The target is a ligase-CoA domain-containing protein from Chloroflexota.

Target sequence: MLTADLCEELGLRVPPLPQDVEAKVAEKAPDLAGWVTNPVDQSILAGSGLGGAQVLEWLDESPAIDMLVGNVGEPWAFGRPNGEAIVRRVTERFIEVAAKTNKPFAVVLGPSDYADEERWRVVSEARERLVEAGVAVFPSVERAVRTLARLARKWSSRQD

Starting binder sequence: MSSSRLRRLLGPLSLEYLSANEDVLEAQARRDGLSPAEVEKVLRAFKKAFDKLIEKFARFARR

Backbone model:
Amino acid sequence: MLTADLCEELGLRVPPLPQDVEAKVAEKAPDLAGWVTNPVDQSILAGSGLGGAQVLEWLDESPAIDMLVGNVGEPWAFGRPNGEAIVRRVTERFIEVAAKTNKPFAVVLGPSDYADEERWRVVSEARERLVEAGVAVFPSVERAVRTLARLARKWSSRQD
Amino acid sequence: MSSSRLRRLLGPLSLEYLSANEDVLEAQARRDGLSPAEVEKVLRAFKKAFDKLIEKFARFARR
């Protein structure tokens, strides 16, 4: 998997989905068993009734998970008739996760500088909401992982 | 100084975080016609959010 390969290249460990979280996914959305990952991608969950924020909350409860990454998945959302509402709702739910978790939490909201004006506005508003709520936002998974890897290394060196 | 020491420890990470968002921030400033003061406000908000991430990282690592 590309995301896992990038994390290992940068010195981050991406564990398999914890068994307790996998069991909950299988209970709620059996068709998705084995597909849900951290970072949690909303587009994979579409149509299942299982929201990305719910998976993040389960990961937050798992002792096997040290940090959370949520990907809003706006390119997929914009392919839907209600894409603006989807982006706004996922943004709100991720803010709620951030307020509840004691774990480091980063959100990926891709750069839409190259999208049409309507998509740019929706994404810009979501970014502002996240940042004003105190959530660190990155324009890509790669950027988020690079920063998180450096944080992890810096924290480890303080152990001396 | 405590503030000066903390700035040195976090400076490169803050720059990496802001650099990762540089294209997005530039596009926002251009497309929304932000004044320099408004750009500074946005940068401060981004940094404040990053500081919260750092705080959670530090608290979690101490557990």

All structures and outcomes below are computational predictions, and none has been tested experimentally.

The first mutant, F60->Q in the binder's second helix, is predicted to bind far worse than the starting design, which remains the baseline. F60 rests against target D66, K103 and P104. Without its ring the binder cannot be placed reliably, suggesting that the starting interface depends on this packing.

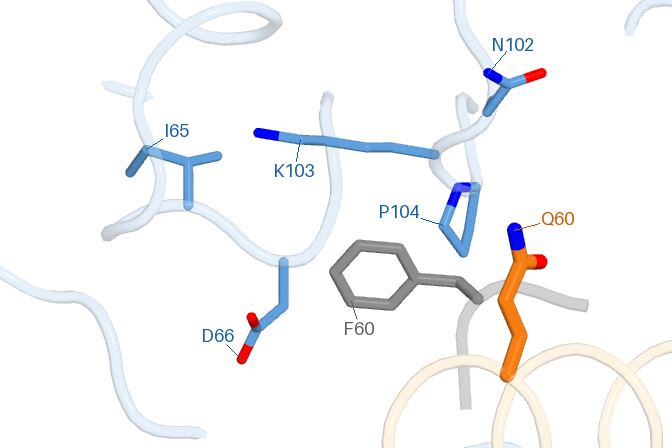
F60->Q overlaid on the baseline pose near target D66, K103 and P104, with the old side chain gray, the new one orange and target residues blue. Dashes in these pictures mark polar contacts in a single prediction; the text follows the consensus of the predictions, so the two can differ.

Combining F46->Y and A61->M in helix 2 leaves predicted binding about the same, and neither is kept. Tyrosine covers target R127 and V131 as phenylalanine does. M61 retains the contact with target W155 and adds a backbone hydrogen bond to Q159, while binder A49 loses target V131.

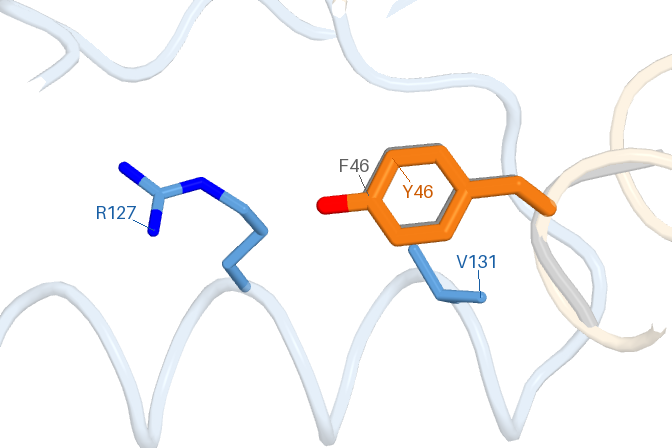
F46->Y beside target R127 and V131.

E16->V, in helix 1, is predicted to be harmless but is not adopted. Valine still lies against target R150, although it cannot form glutamate's salt bridge, and binder D23 gains a hydrogen bond to target S112. The bridge appears dispensable in this background.

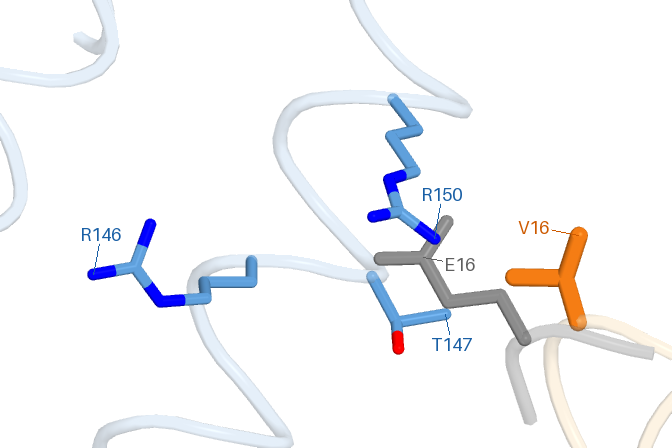
E16->V with target R146, T147 and R150.

With F46->L and A61->P, the modelled interaction is essentially unchanged, so the baseline stands. The smaller leucine keeps target V131 but loses R127, and proline has no lasting contact with W155. New contacts, including a salt bridge from binder R62 to target D160, may compensate.

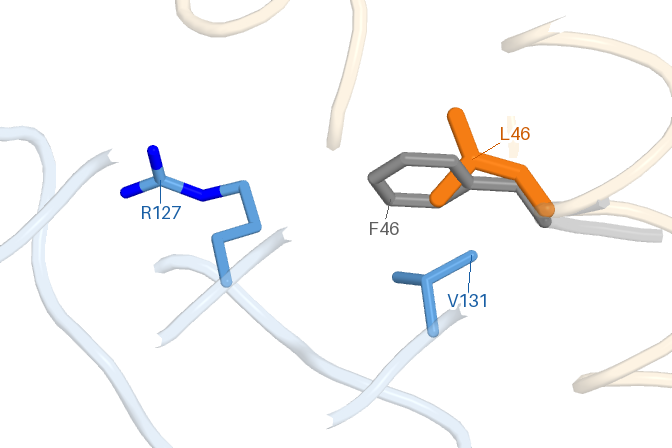
F46->L beside target R127 and V131.

F46->Y alone is predicted to be neutral and is not retained. Either ring lies against target R127 and V131, so the added hydroxyl seems to offer little.

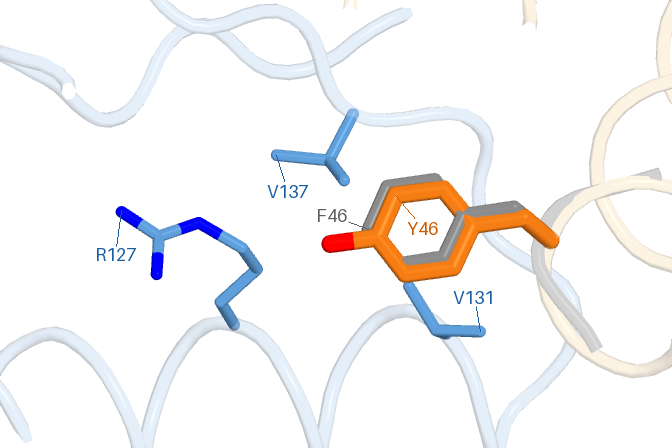
F46->Y with target R127, V131 and V137.

The helix 1 substitutions N21->L and D32->Y together are predicted to diminish binding and are discarded. Leucine cannot make asparagine's hydrogen bond to the backbone of target V137, a loss that may outweigh removing a negative charge near target E128. The mutant's placement is uncertain, however, and the two effects cannot be separated.

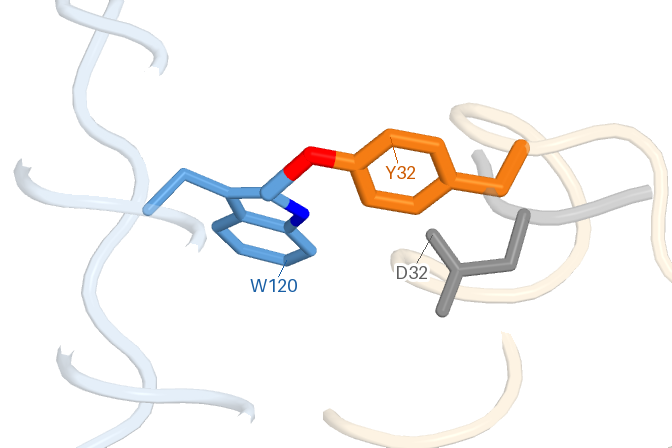
D32->Y near target W120.

The mutant carrying P12->E and A61->M is predicted to bind better and becomes the baseline. In helix 1, P12 has no stable target partner, whereas E12 forms a salt bridge with target R150; removing proline may also steady the helix. M61 again touches target W155 and makes a backbone hydrogen bond to Q159. Neither substitution is tested alone, although A61->M brings no gain in the earlier pairing with F46->Y.

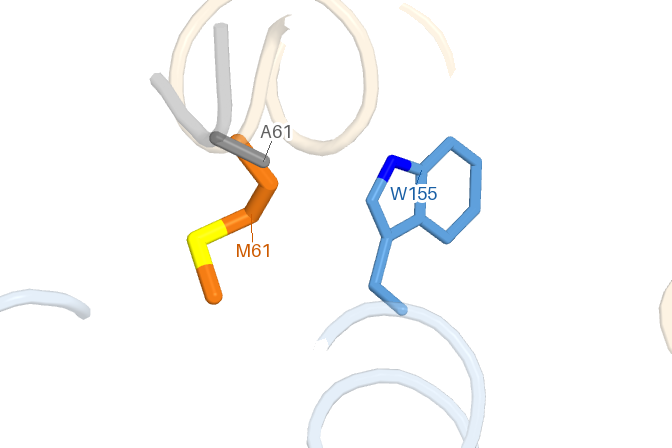
A61->M beside target W155.

Repeated on this baseline, F60->Q is predicted to boost binding and is carried forward. Glutamine gives up target K103 and P104 but stays against D66 and hydrogen-bonds to its backbone. The reversal suggests that, with E12 and M61 present, the binder is secure enough to trade aromatic packing for a polar contact.

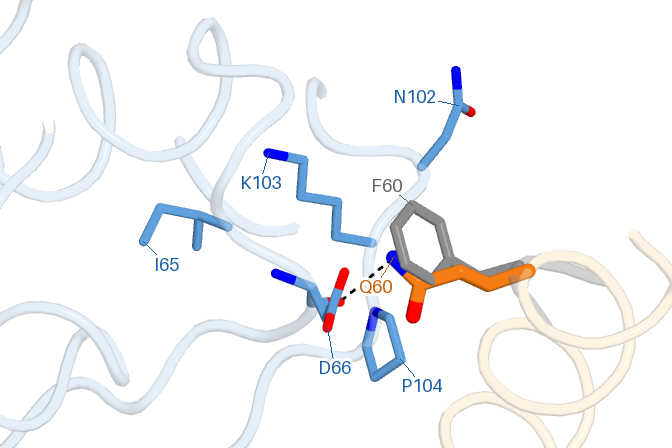
F60->Q with target D66, K103 and P104.

When F46->Y is tried again, the modelled interaction gets weaker, and F46 stays. The ring still meets target R127 and V131, so local contacts do not explain the decline. Changes in helix 1 may contribute: binder Q28 loses target S124, and binder D32 leaves target W120 and sits near the like-charged E128.

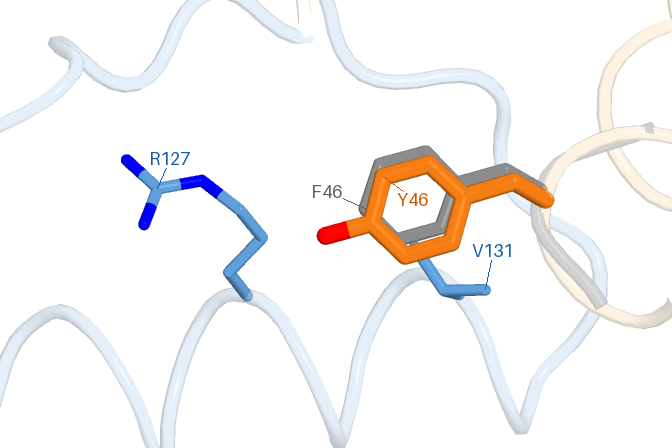
F46->Y next to target R127 and V131.

F57->L, in helix 2, is predicted to be very harmful and is rejected. F57 sits in a hydrophobic pocket formed by target M67, P104, L151, A152 and W155. Leucine probably fills this space too poorly, and the mutant has no dependable binding orientation.

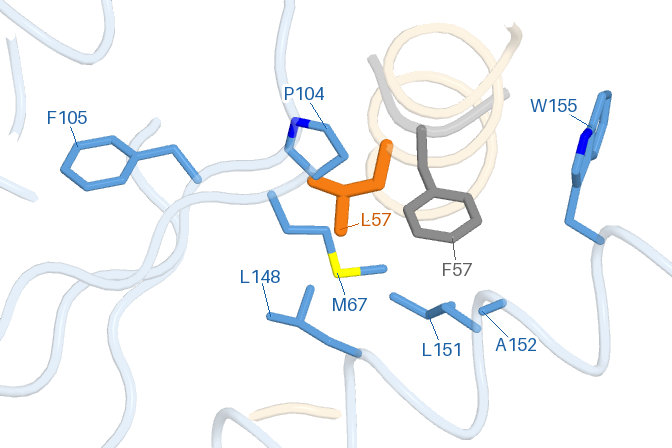
F57->L among target M67, P104, L148, L151, A152 and W155.

The helix 1 pair Y17->V and R31->N is predicted to bind far worse, leaving the baseline in place. Y17 lies against target F138, while R31 rests on target W120 and hydrogen-bonds to the backbone of Y114 and A115. The shorter replacements plausibly fall short of these partners, but the mutant cannot be positioned with confidence, and either substitution could be responsible.

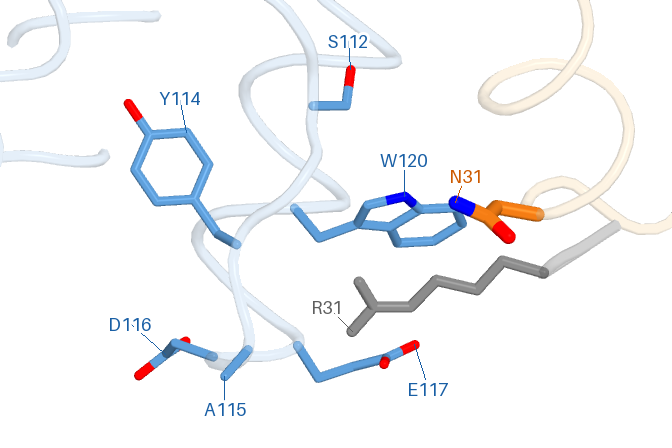
R31->N overlaid on the baseline pose near target Y114, A115, E117 and W120.

E22->R, in helix 1, is predicted to be helpful and joins the baseline. Neither side chain contacts the target consistently, so the effect is presumably indirect, perhaps through charge or helix stability. Elsewhere, binder Q28 gains packing and a hydrogen bond with target S112, while binder D32 loses a salt bridge to target R121.

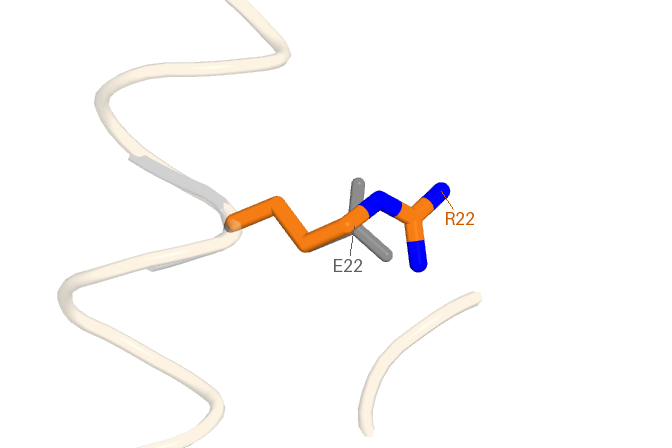
E22->R, with no target residue close enough to draw.

S3->R makes little difference to predicted binding and is not kept. At the start of helix 1, neither serine nor arginine engages the target steadily. Binder F57 merely exchanges target L148 for A152 within its pocket.

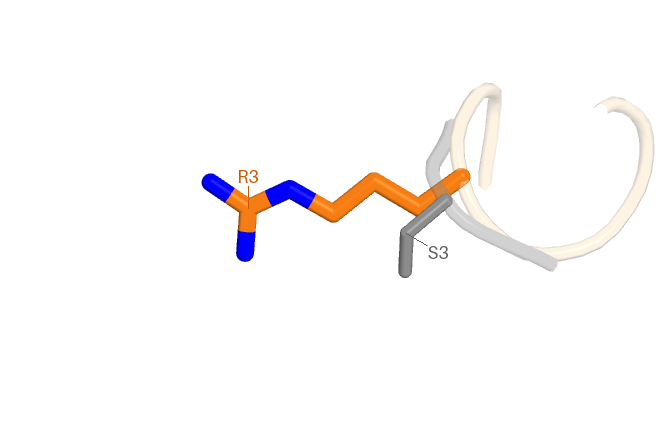
S3->R, with no target residue near enough to show.

E16->M is predicted to diminish binding sharply, so E16 is retained. Methionine replaces the salt bridge to target R150 with packing, and contacts along helix 1 rearrange, with binder L13 losing target T147 and binder A20 losing target P139. Because E16->V removes the same bridge harmlessly in the starting design, the penalty may reflect methionine itself or the newer background rather than lost charge alone.

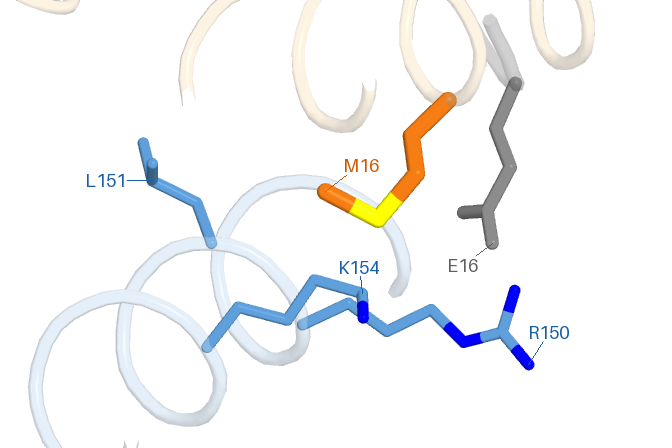
E16->M with target R150, L151 and K154.

The mutant M1->W, at the binder's N-terminus, is predicted to bind worse and is set aside. Methionine lies along target K154 and R158, whereas tryptophan reaches only K154. A flexible chain may follow these long side chains more easily than a rigid ring.

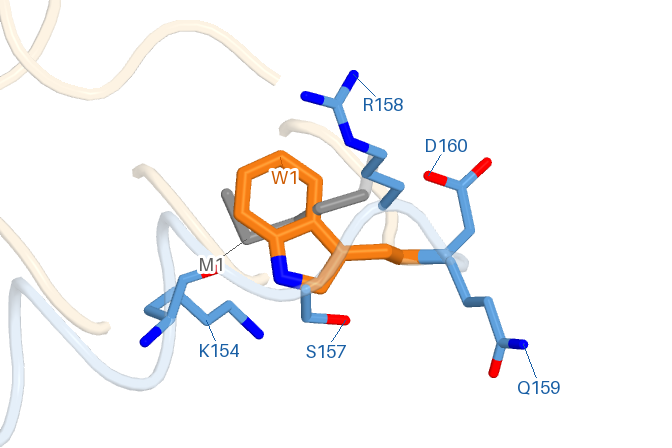
M1->W near target K154 and R158.

R5->A, in helix 1, is predicted to be harmless, and the baseline is unchanged. Arginine has no persistent target contact to lose, and alanine only grazes target K154, which binder M1 no longer touches.

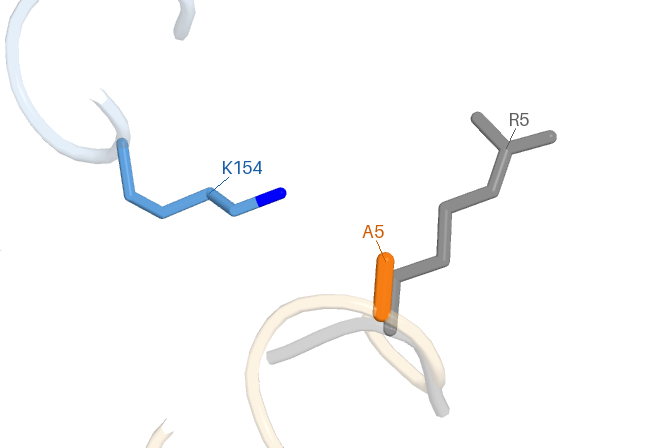
R5->A near target K154.

With Q28->E in helix 1 and F46->N in helix 2, the modelled interaction gets weaker, and both are dropped. E28 keeps its contacts with target S112 and S124 and turns a hydrogen bond to R127 into a salt bridge. N46 touches target V131 but not R127. Lost aromatic packing may outweigh the new charge pair, though neither substitution is isolated.

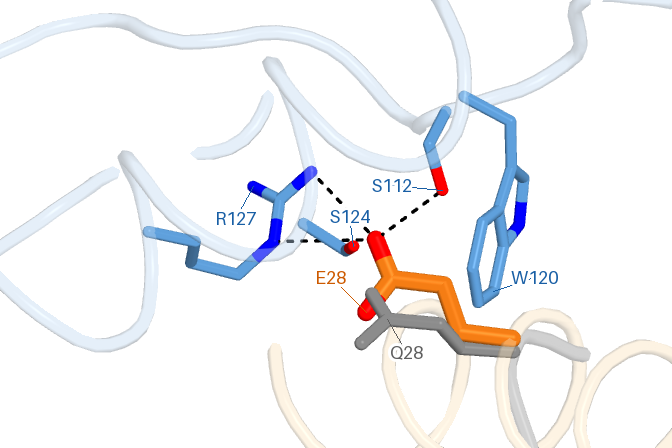
Q28->E with target S112, W120, S124 and R127.

Together, F50->K and L53->F in helix 2 are predicted to be very harmful and are not adopted. K50 loses phenylalanine's contact with target T147, while the bulkier F53 leaves target F138 and reaches A106, L148 and L151. The binder shifts, and its E12 loses the salt bridge to target R150. Added charge, crowding or both may disturb this largely hydrophobic region.

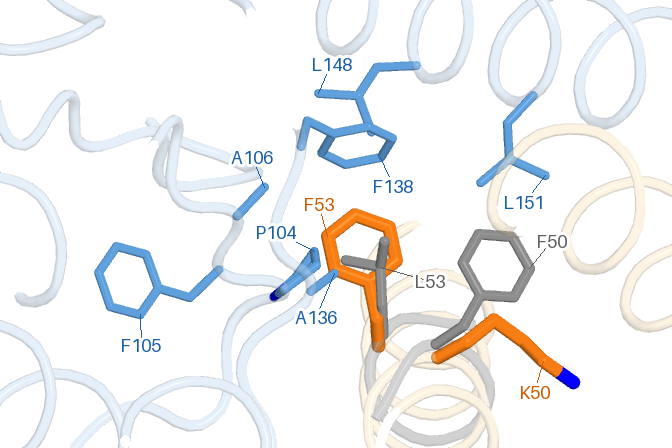
L53->F and F50->K with target P104, F105, A106, A136, F138, L148 and L151.

Pairing K56->E with F57->Y in helix 2 leaves predicted binding about level, and the baseline holds. E56 stays against target P104 but loses K103 and the hydrogen bonds to the backbone of A98 and T101. Y57 preserves most of the pocket contacts, including target M67, L151 and W155, consistent with an aromatic ring suiting this site.

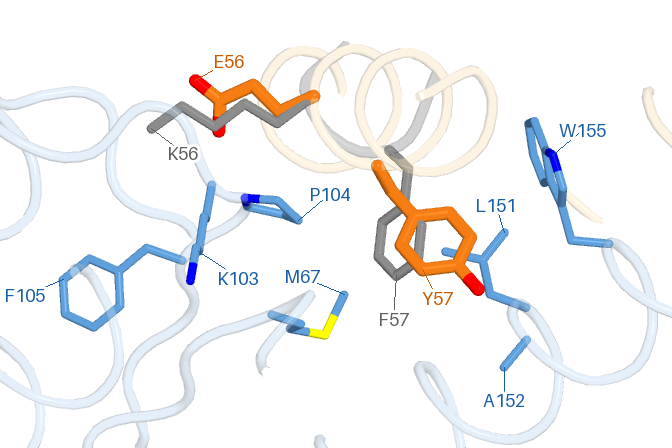
F57->Y and K56->E with target M67, K103, P104, L151 and W155.

The best design carries P12->E, E22->R, F60->Q and A61->M. Its interface is modelled with confidence, and it is predicted to bind far better than the starting design.

Final binder sequence: MSSSRLRRLLGELSLEYLSANRDVLEAQARRDGLSPAEVEKVLRAFKKAFDKLIEKFARQMRR

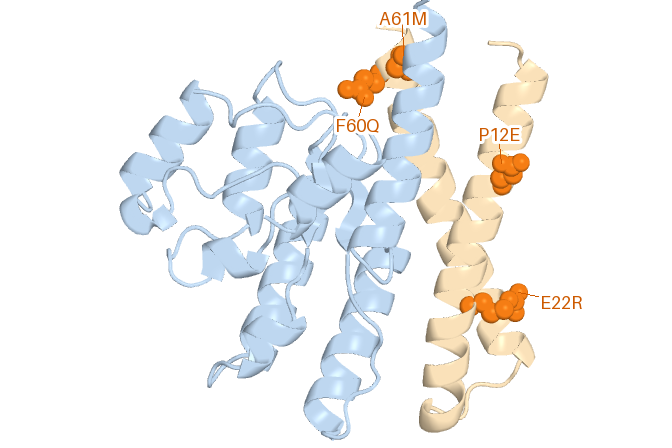
The final complex, with the target pale blue, the binder pale orange and the substituted side chains as orange spheres.

Against this target, the predictions favor a hydrophobic face on helix 2. Binder position 57 suits an aromatic ring, set between target M67, P104, L151 and W155. Binder L53 lies against target P104, F105, A136 and F138, binder F50 against target T147, and binder F46 against target R127 and V131. Position 46 tolerates tyrosine or leucine in early mutants, but no replacement tried improves on phenylalanine.

Around this core, the favored design pairs binder E12 and E16 with target R150 and offers hydrogen bonds to the target backbone from N21, R31 and Q60. Binder Y17 covers target F138, and methionines at binder positions 1 and 61 meet the target's C-terminal helix. Arginine is preferred at binder position 22 despite having no steady target contact.

The predictions argue against leucine at binder position 57, methionine at 16 and tryptophan at 1, and against the paired substitutions tried at 17 and 31, 21 and 32, 28 and 46, and 50 and 53. They also depend on background: Q60 is favored only once E12 and M61 are present, and Y46 turns from neutral to harmful as the binder changes around it.